Student: An arginine stands out in this site, with several antibody residues gathered around it. The target is a bacterial DUF2187 family protein, and the binder is an antibody Fv with a heavy chain (HC) and a light chain (LC), each numbered sequentially.

Target: EILIRREGTTMPEEQPTPPPPVEVGAIVKINAGEDKGEEAKVIAVYTNSVAVELNKMQKNGTLARTVLSHKEYSKK

Starting design: VH: EVQLVESGGGLVQPGGSLRLSCAASGFTFSSYGMSWVRQAPGKGLEWVANIKSDGSGTYYLDSLKGRFTISRDNAKNSLYLQMNSLRAEDTAVYYCARDSDYGEGVYDPWGQGTLVTVSS VL: DIQMTQSPSSLSASVGDRVTITCRASQGIKLFLAWYQQKPGKAPKLLLYAISNLASGVPSRFSGSGSGTDFTLTISSLQPEDFATYYCQQDLSIPFTFGQGTKVEIK

The two are predicted to dock like this:
């Protein structure tokens, strides 16, 4: 049997509520950063963030992509 | 058992045309974006083209634009690459690749590849 | 276009060795980095996505790290089935470019 102690650890803090699930393909509104106010399509979902494609074109004719934490967007 | 099976490769002369096919099974084909990626003999991987799941967007390596056309038939679970005006530098194994369950633009799985040889 | 440069181009290693492969992007690519393994005559196989996340079925001896422009694939204890060529790939911007590959050979 292994006793586990965490030096410097008090009572476990309450964990943050997981963000609401979003699915690949969902449209979200960006709430923070350079692209605040833009709509974007979710192209990947990660534990703490999503990758999105913005509805604006880059110079090479493709849609811009970026990463948002789950607190940086809202469902539309 | 997700599977992608390429076909249609072969030997063709410069200036010729060839149409590659990729038969998909084991997943809902119409829910996934698809890509072609090629590999010249003894060389690395080169992205060729991508098509969105519903066919609404196609994207190409700039040097291939106008010569290659990616298309899909969701009713037949099939992806295609029409290659025209072929050149020696197009000699490669061509892989069909599916957007992964982890995100678009990351590929899982890949087909086994089909060899295209462009030679006089 | 975003260029991906791998280092080294090849290496020789023994079973049990720790192997480190680096990948440098010509500009920041955020989380848009994947790693693939390819054995001779076979299709590439996805190992890692979004820098550090293991694809399903990939052994835990594979790990990824990095940020910005500099990324690393590590194999903590090389196994016989790990002798292959490894490619990094960015998917931030079309064309989705791959590194030139790193061949890991038996010593």
């Amino acid at each position: 049997e292994i006793l586990i102690r965490r030096e410097g650890t008090t009572m476990p803090e309450e964990q943050p509520t997981p963000p609401p699930p979003v699915e690949v393909g969902a449209i979200v509104k960006i709430n923070a950063g350079e692209d605040k106010g833009e709509e974007a399509k979710v192209i990947a979902v990660y534990t703490n963030s999503v990758a999105v494609e913005l509805n604006k074109m880059q110079k090479n004719g493709t849609l811009a992509r970026t990463v948002l934490s789950h607190k940086e967007y809202s469902k539309k | 058992e997700v599977q992608l099976v390429e076909s249609g490769g072969g030997l063709v002369q410069p200036g010729g045309s060839l149409r590659l096919s990729c038969a998909a099974s084991g997943f809902t084909f119409s829910s996934y974006g698809m890509s072609w990626v090629r590999q010249a003999p003894g060389k690395g991987l080169e992205w060729v083209a991508n098509i969105k799941s519903d066919g609404s967007g196609t994207y190409y390596l700039d040097s291939l634009k106008g010569r290659f056309t990616i298309s899909r038939d969701n009713a037949k679970n099939s992806l295609y690459l029409q290659m025209n005006s072929l050149r020696a530098e197009d000699t490669a194994v061509y892989y069909c690749a599916r957007d992964s369950d982890y995100g678009e633009g990351v590929y899982d799985p890949w087909g086994q590849g089909t060899l295209v040889t462009v030679s006089s | 276009d975003i260029q991906m440069t791998q280092s080294p181009s090849s290496l020789s290693a023994s079973v049990g060795d720790r192997v480190t492969i680096t990948c440098r992007a010509s500009q920041g690519i955020k989380l848009f980095l994947a790693w693939y393994q390819q054995k001779p005559g076979k299709a590439p196989k996805l190992l890692l996505y979004a820098i550090s996340n293991l694809a399903s079925g990939v052994p835990s001896r594979f790990s990824g790290s990095g940020s910005g422009t500099d990324f690393t694939l590590t194999i903590s204890s090389l196994q016989p089935e790990d002798f292959a060529t490894y490619y990094c790939q960015q998917d931030l911007s079309i064309p989705f470019t791959f590194g030139q590959g790193t061949k890991v050979e038996i010593k």

Tutor: That is the target's Arg65, on a strand. All structures and binding outcomes here come from computation, not experiment.

Student: What does HC Gly105→Asp do? This CDR-H3 glycine only grazes Arg65.

Tutor: It gives a predicted gain and becomes the working design. Asp105 forms a salt bridge with Arg65, as HC Glu104 now does too, while LC Asp91 loses its own. A carboxylate beside the positive guanidinium group probably explains the benefit.

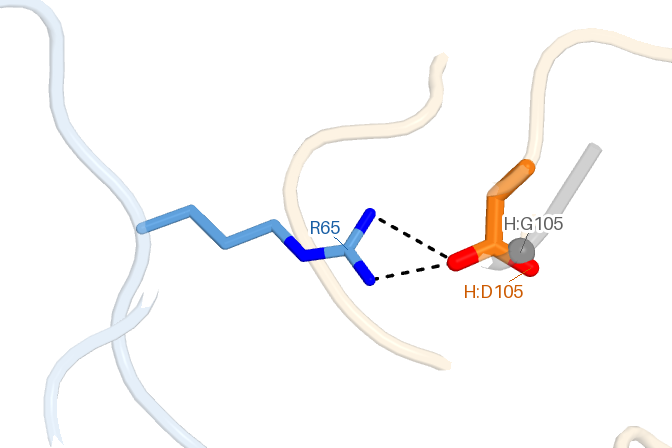
HC Gly105→Asp beside target Arg65, with the old residue gray, the new one orange and the target blue. These views use one predicted model apiece and draw its polar contacts as dashes; the description keeps to bonds found in a majority of the models.

Student: What about LC Phe32→Tyr/Leu92→Phe/Ile94→Val? Phe32 rests against target Ala51, Arg65, Thr66 and Val67, Leu92 against Arg65, and Ile94 against Thr62.

Tutor: That is a large predicted loss, with no reliable docking arrangement. An added hydroxyl or a bulkier ring may crowd the area around Arg65, but no one mutation can be blamed.

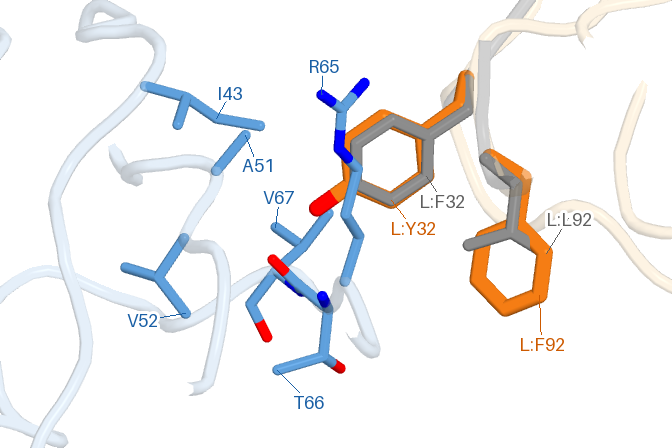
LC Phe32→Tyr/Leu92→Phe overlaid on the earlier pose, with target Ala51, Arg65, Thr66 and Val67.

Student: And HC Asp101→Asn with LC Asn53→His/Asp91→Ile? Only Asp91 has a steady contact, a backbone hydrogen bond to target Arg65.

Tutor: Predicted binding is improved, so all three are carried forward. Ile91 keeps that bond, and the other two still have no stable partner. Asp91 has already lost its salt bridge, so removing its charge may spare a desolvation cost, though its share is unknown.

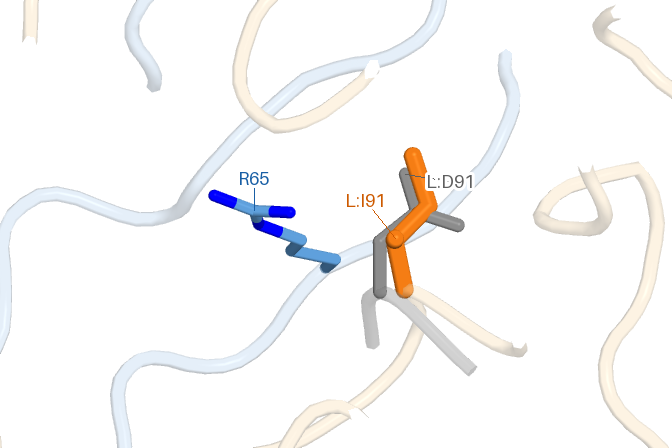
LC Asp91→Ile next to target Arg65.

Student: How does LC Leu54→Ile fare? This CDR-L2 leucine makes no lasting target contact.

Tutor: Predicted binding is essentially unchanged, and Leu54 stays. Isoleucine doesn't engage the target either, so this similar side chain probably has little to alter.

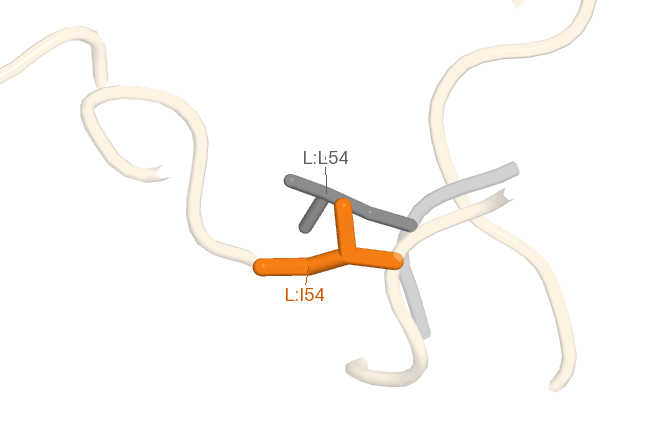
LC Leu54→Ile, with no target residue near enough to draw.

Student: Take HC Tyr32→Leu with LC Phe32→Leu/Ala50→Val. The tyrosine has no steady contact, Phe32 covers the target patch around Ala51 and Val67, and Ala50 meets target Tyr46.

Tutor: Together they are expected to hurt badly, and the complex has no dependable pose. Leucine may not replace the flat ring's packing, or valine may crowd Tyr46. Both designs that replace LC Phe32 show large predicted losses, but neither isolates it.

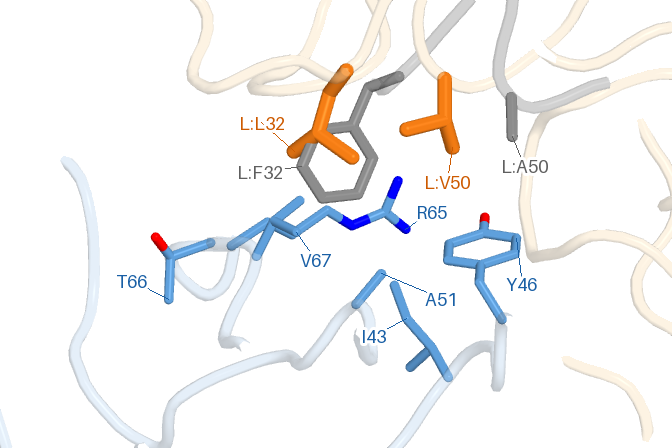
LC Phe32→Leu/Ala50→Val near target Tyr46, Ala51, Arg65 and Val67.

Student: What happens with LC Ile91→Leu alone? This CDR-L3 residue hydrogen-bonds to target Arg65 through the backbone.

Tutor: Predicted binding is sharply reduced, and the placement becomes uncertain. Both aspartate and isoleucine support that bond, so the contacts don't explain why leucine fares this way. Its shape may fit the loop poorly.

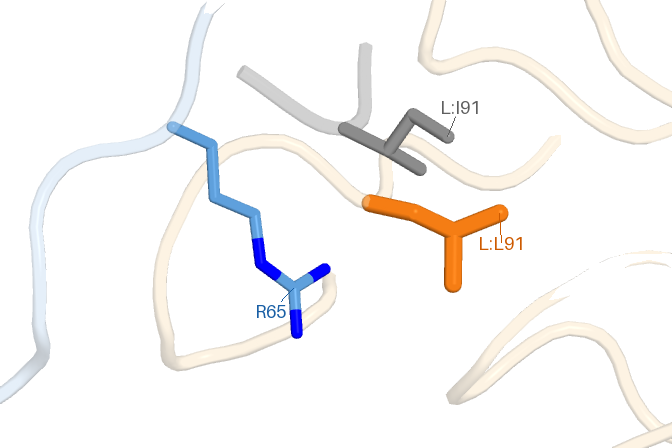
LC Ile91→Leu beside target Arg65.

Student: And LC Ser93→Thr? In the working design, the serine just brushes target Thr62.

Tutor: This one is expected to help, and it is kept. Thr93 hydrogen-bonds to target Gln58 and Asn60, and neighboring LC Ile94 now packs against Asn60. Threonine keeps the hydroxyl and adds a methyl, which may hold it facing these loop amides.

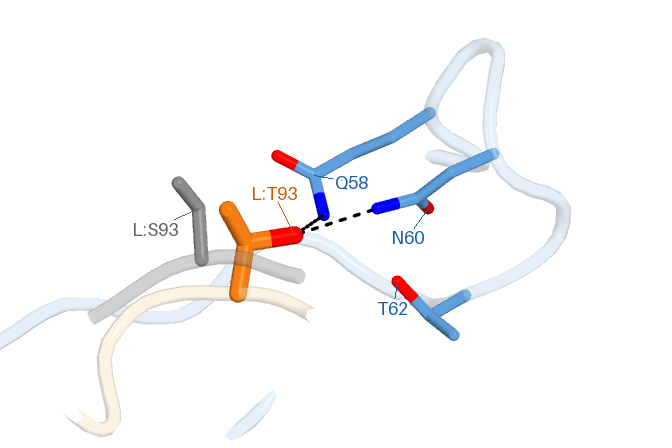
LC Ser93→Thr with target Gln58, Asn60 and Thr62.

Student: Consider HC Glu104→Tyr with LC Ile91→Gln/Phe96→Glu. Glu104 packs against target Ile43, pairs backbones with it and forms a salt bridge with Arg65, though it sits near the like charge of target Glu53. Ile91 has its backbone bond to Arg65, which Phe96 only skims.

Tutor: The result is a large predicted loss, without a trustworthy pose. Tyrosine cannot form the salt bridge, and two hydrophobic CDR-L3 residues turn polar. Any of these could be responsible.

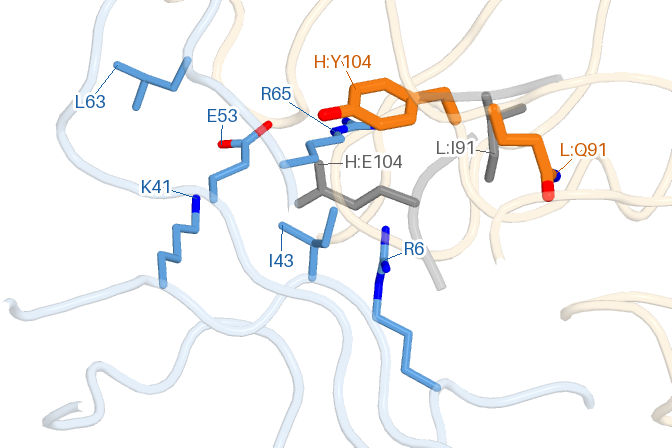
HC Glu104→Tyr and LC Ile91→Gln overlaid on the earlier pose, with target Lys41, Ile43, Glu53 and Arg65.

Student: What of HC Tyr32→Ala/Gly33→Pro with LC Leu31→Ile? The CDR-H1 pair has no steady target contact, while Leu31 lies against target Tyr46 and Val67.

Tutor: Predicted binding is reduced. Ile31 keeps both partners and the HC pair remains unengaged, but LC Phe32 loses touch with Val67. The new branching may nudge that ring, or proline may distort CDR-H1.

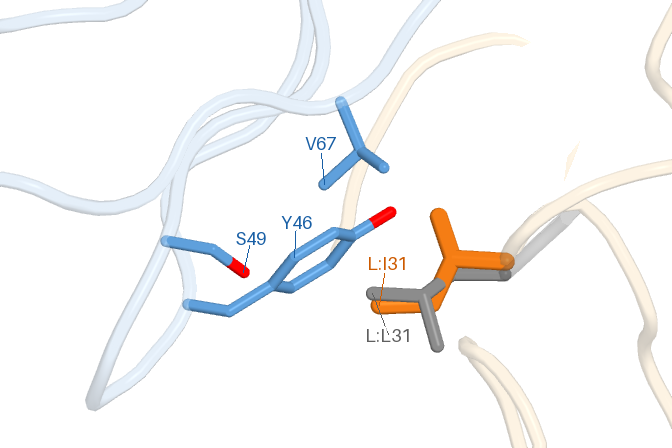
LC Leu31→Ile with target Tyr46, Ser49 and Val67.

Student: Does HC Arg98→Phe matter? The arginine sits at the base of CDR-H3, with no stable target contact.

Tutor: It brings a large predicted loss. Phe98 has no steady partner either, yet HC Glu104 loses its salt bridge to target Arg65. Arginine here often braces CDR-H3, so the effect plausibly travels through the loop's shape.

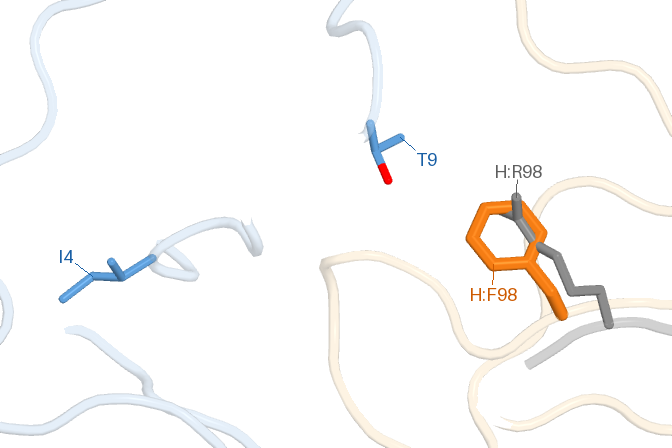
HC Arg98→Phe with target Ile4 and Thr9.

Student: How about HC Asn101→Tyr? This CDR-H3 asparagine has no consistent contact with the target.

Tutor: It is expected to hurt, so Asn101 remains. Tyr101 makes a backbone hydrogen bond to target Arg5 and packs against Arg5, Met11 and Pro12. That N-terminal stretch may be flexible and costly to pin down, so added contacts need not mean a predicted gain.

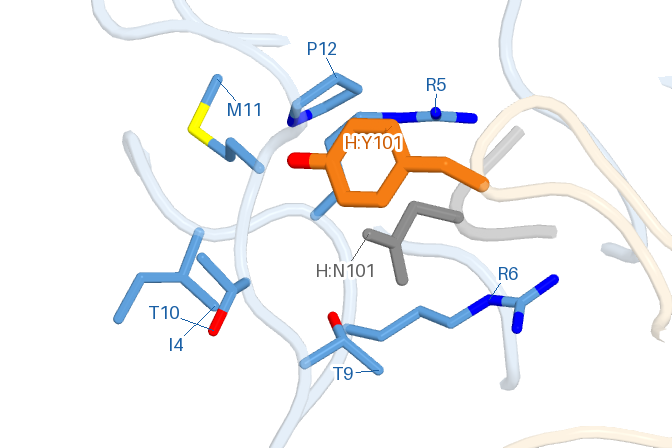
HC Asn101→Tyr with target Arg5, Met11 and Pro12.

Student: And HC Val106→Ile, in the same loop and also without a steady target contact?

Tutor: Predicted binding is improved, and Ile106 joins the working design. It doesn't engage the target, so contacts offer no explanation. The extra carbon might firm up packing within the antibody next to HC Asp105.

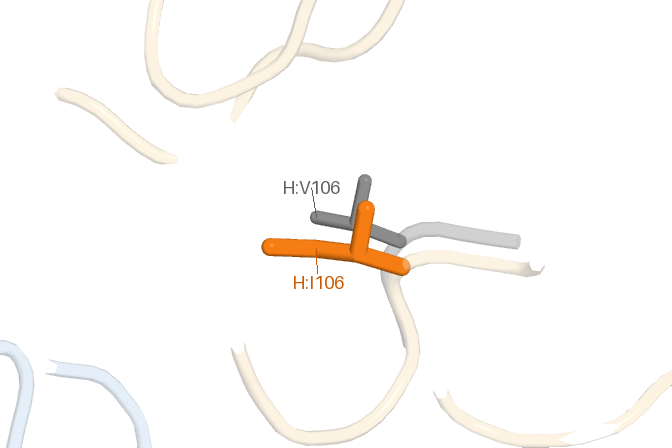
HC Val106→Ile, with no target residue close enough to show.

Student: What does LC Leu92→Glu do? The leucine packs against target Arg65.

Tutor: It produces a predicted loss. Glu92 hardly reaches Arg65 and forms no salt bridge. LC Lys30 trades its hydrogen bond to target Thr66 for packing there and a bond to the Arg65 backbone, while HC Lys52 comes near the like charge of target Lys41. Hydrophobic cover for the arginine seems more useful here than another acid.

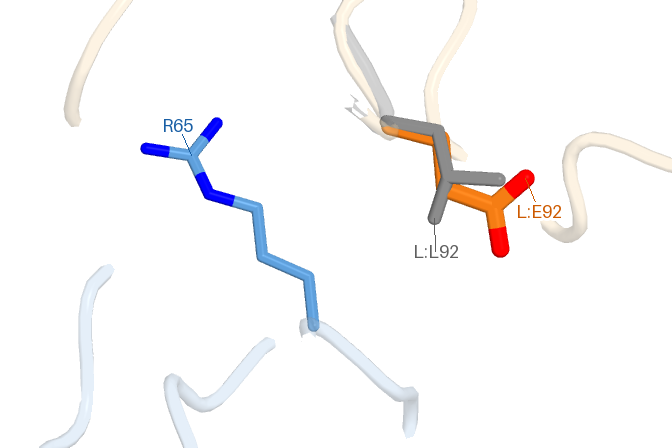
LC Leu92→Glu beside target Arg65.

Student: Take HC Glu104→Asp with LC His53→Glu/Leu54→Phe. Glu104 keeps its Ile43 contacts, now forms a salt bridge with target Lys41, and remains near target Glu53. His53 lightly touches target Tyr46 and Thr47, and Leu54 has no steady partner.

Tutor: That is a large predicted gain, and all three are retained. Asp104 preserves the packing and backbone bond with Ile43, giving up the Lys41 bridge but escaping the nearby like charge. LC Glu53 packs against Tyr46 and Thr47 and hydrogen-bonds to both the side chain and backbone of Thr47. Phe54 stays unengaged. Less repulsion and new hydrogen bonds are both plausible causes, but they cannot be separated.

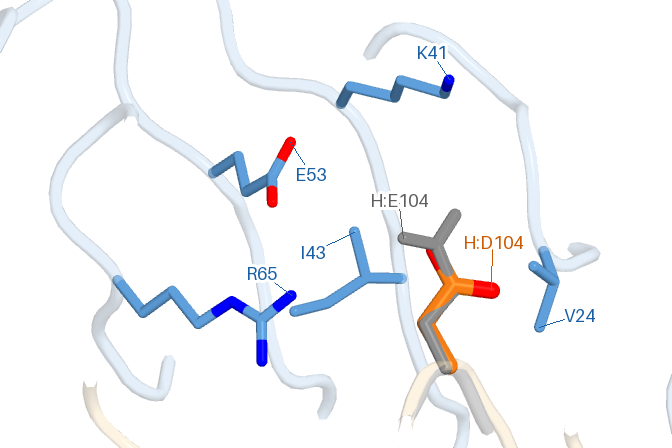
HC Glu104→Asp with target Lys41, Ile43, Glu53 and Arg65.

Student: What about HC Ser31→Arg with LC Thr93→His/Phe96→Asp? Ser31 has no stable contact, Thr93 hydrogen-bonds to target Gln58 and Asn60, and Phe96 grazes Arg65.

Tutor: Predicted binding is greatly reduced, and no convincing pose emerges. Histidine may be too bulky for threonine's bonds. Phe96 also sits where the two antibody chains usually pack together, so an acid could be disruptive, although neither design with one there tests it alone.

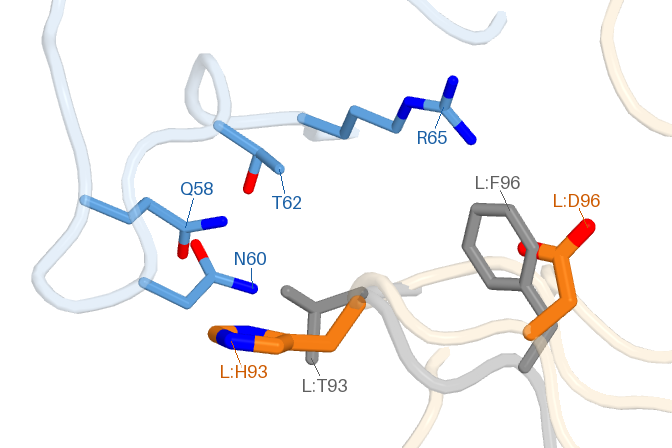
LC Thr93→His/Phe96→Asp with target Gln58, Asn60, Thr62 and Arg65.

Student: And LC Tyr49→Arg? This framework tyrosine packs against target Tyr46.

Tutor: It is expected to hurt substantially. Arg49 makes no steady contact, and LC Leu31 loses Tyr46 too. HC Tyr102 and Asp104 gain packing on target Val24 and Ala44 respectively, evidently without compensating. The aromatic ring probably helps organize the cluster around Tyr46.

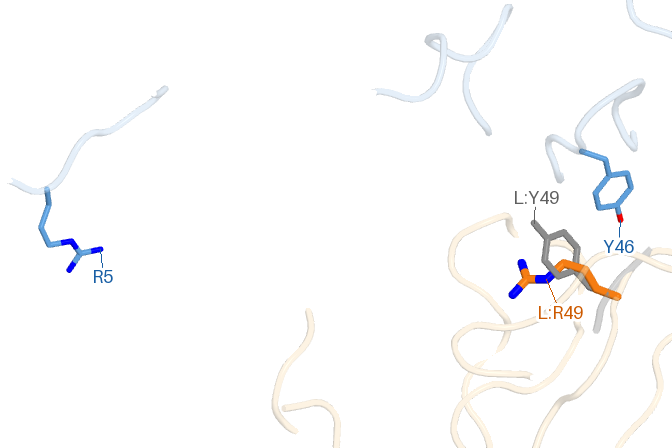
LC Tyr49→Arg with target Arg5 and Tyr46.

Student: Which design comes out best overall?

Tutor: The one carrying HC Asp101→Asn/Glu104→Asp/Gly105→Asp/Val106→Ile and LC Asn53→Glu/Leu54→Phe/Asp91→Ile/Ser93→Thr. It shows a large predicted gain over the start, with a confidently modelled interface.

Its sequence is: VH: EVQLVESGGGLVQPGGSLRLSCAASGFTFSSYGMSWVRQAPGKGLEWVANIKSDGSGTYYLDSLKGRFTISRDNAKNSLYLQMNSLRAEDTAVYYCARDSNYGDDIYDPWGQGTLVTVSS VL: DIQMTQSPSSLSASVGDRVTITCRASQGIKLFLAWYQQKPGKAPKLLLYAISEFASGVPSRFSGSGSGTDFTLTISSLQPEDFATYYCQQILTIPFTFGQGTKVEIK

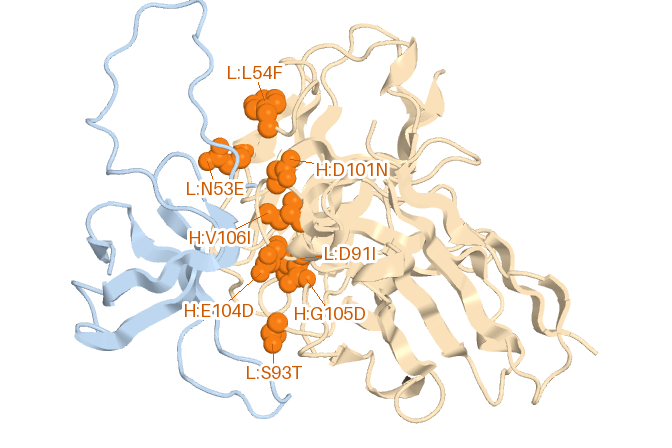
The final complex, with the target pale blue, the binder pale orange and side chains that differ from the start as orange spheres.

Student: So what does this target want from a binder?

Tutor: Around target Arg65, the predictions favor an acid at HC 105, hydrophobic packing from LC Phe32 and Leu92, and isoleucine at LC 91, which bonds through its backbone. Around target Tyr46, they favor aromatic LC Tyr49, with Leu31 and small Ala50 alongside.

The polar edges suit hydrogen-bonding side chains: LC Thr93 for target Gln58 and Asn60, and LC Lys30 for Thr66. LC Glu53 at target Thr47 and the shorter acid at HC 104 are favored as part of a set. HC Tyr102 and Asp104 also pair backbones with target Val45 and Ile43, and HC Arg98 and Ile106 appear to support that loop.

The predictions argue against leucine at LC 91, glutamate at LC 92, arginine at LC 49, and the aromatic replacements at HC 98 and 101. On weaker evidence from combined mutations, they also discourage replacing LC Phe32 or putting an acid at LC 96.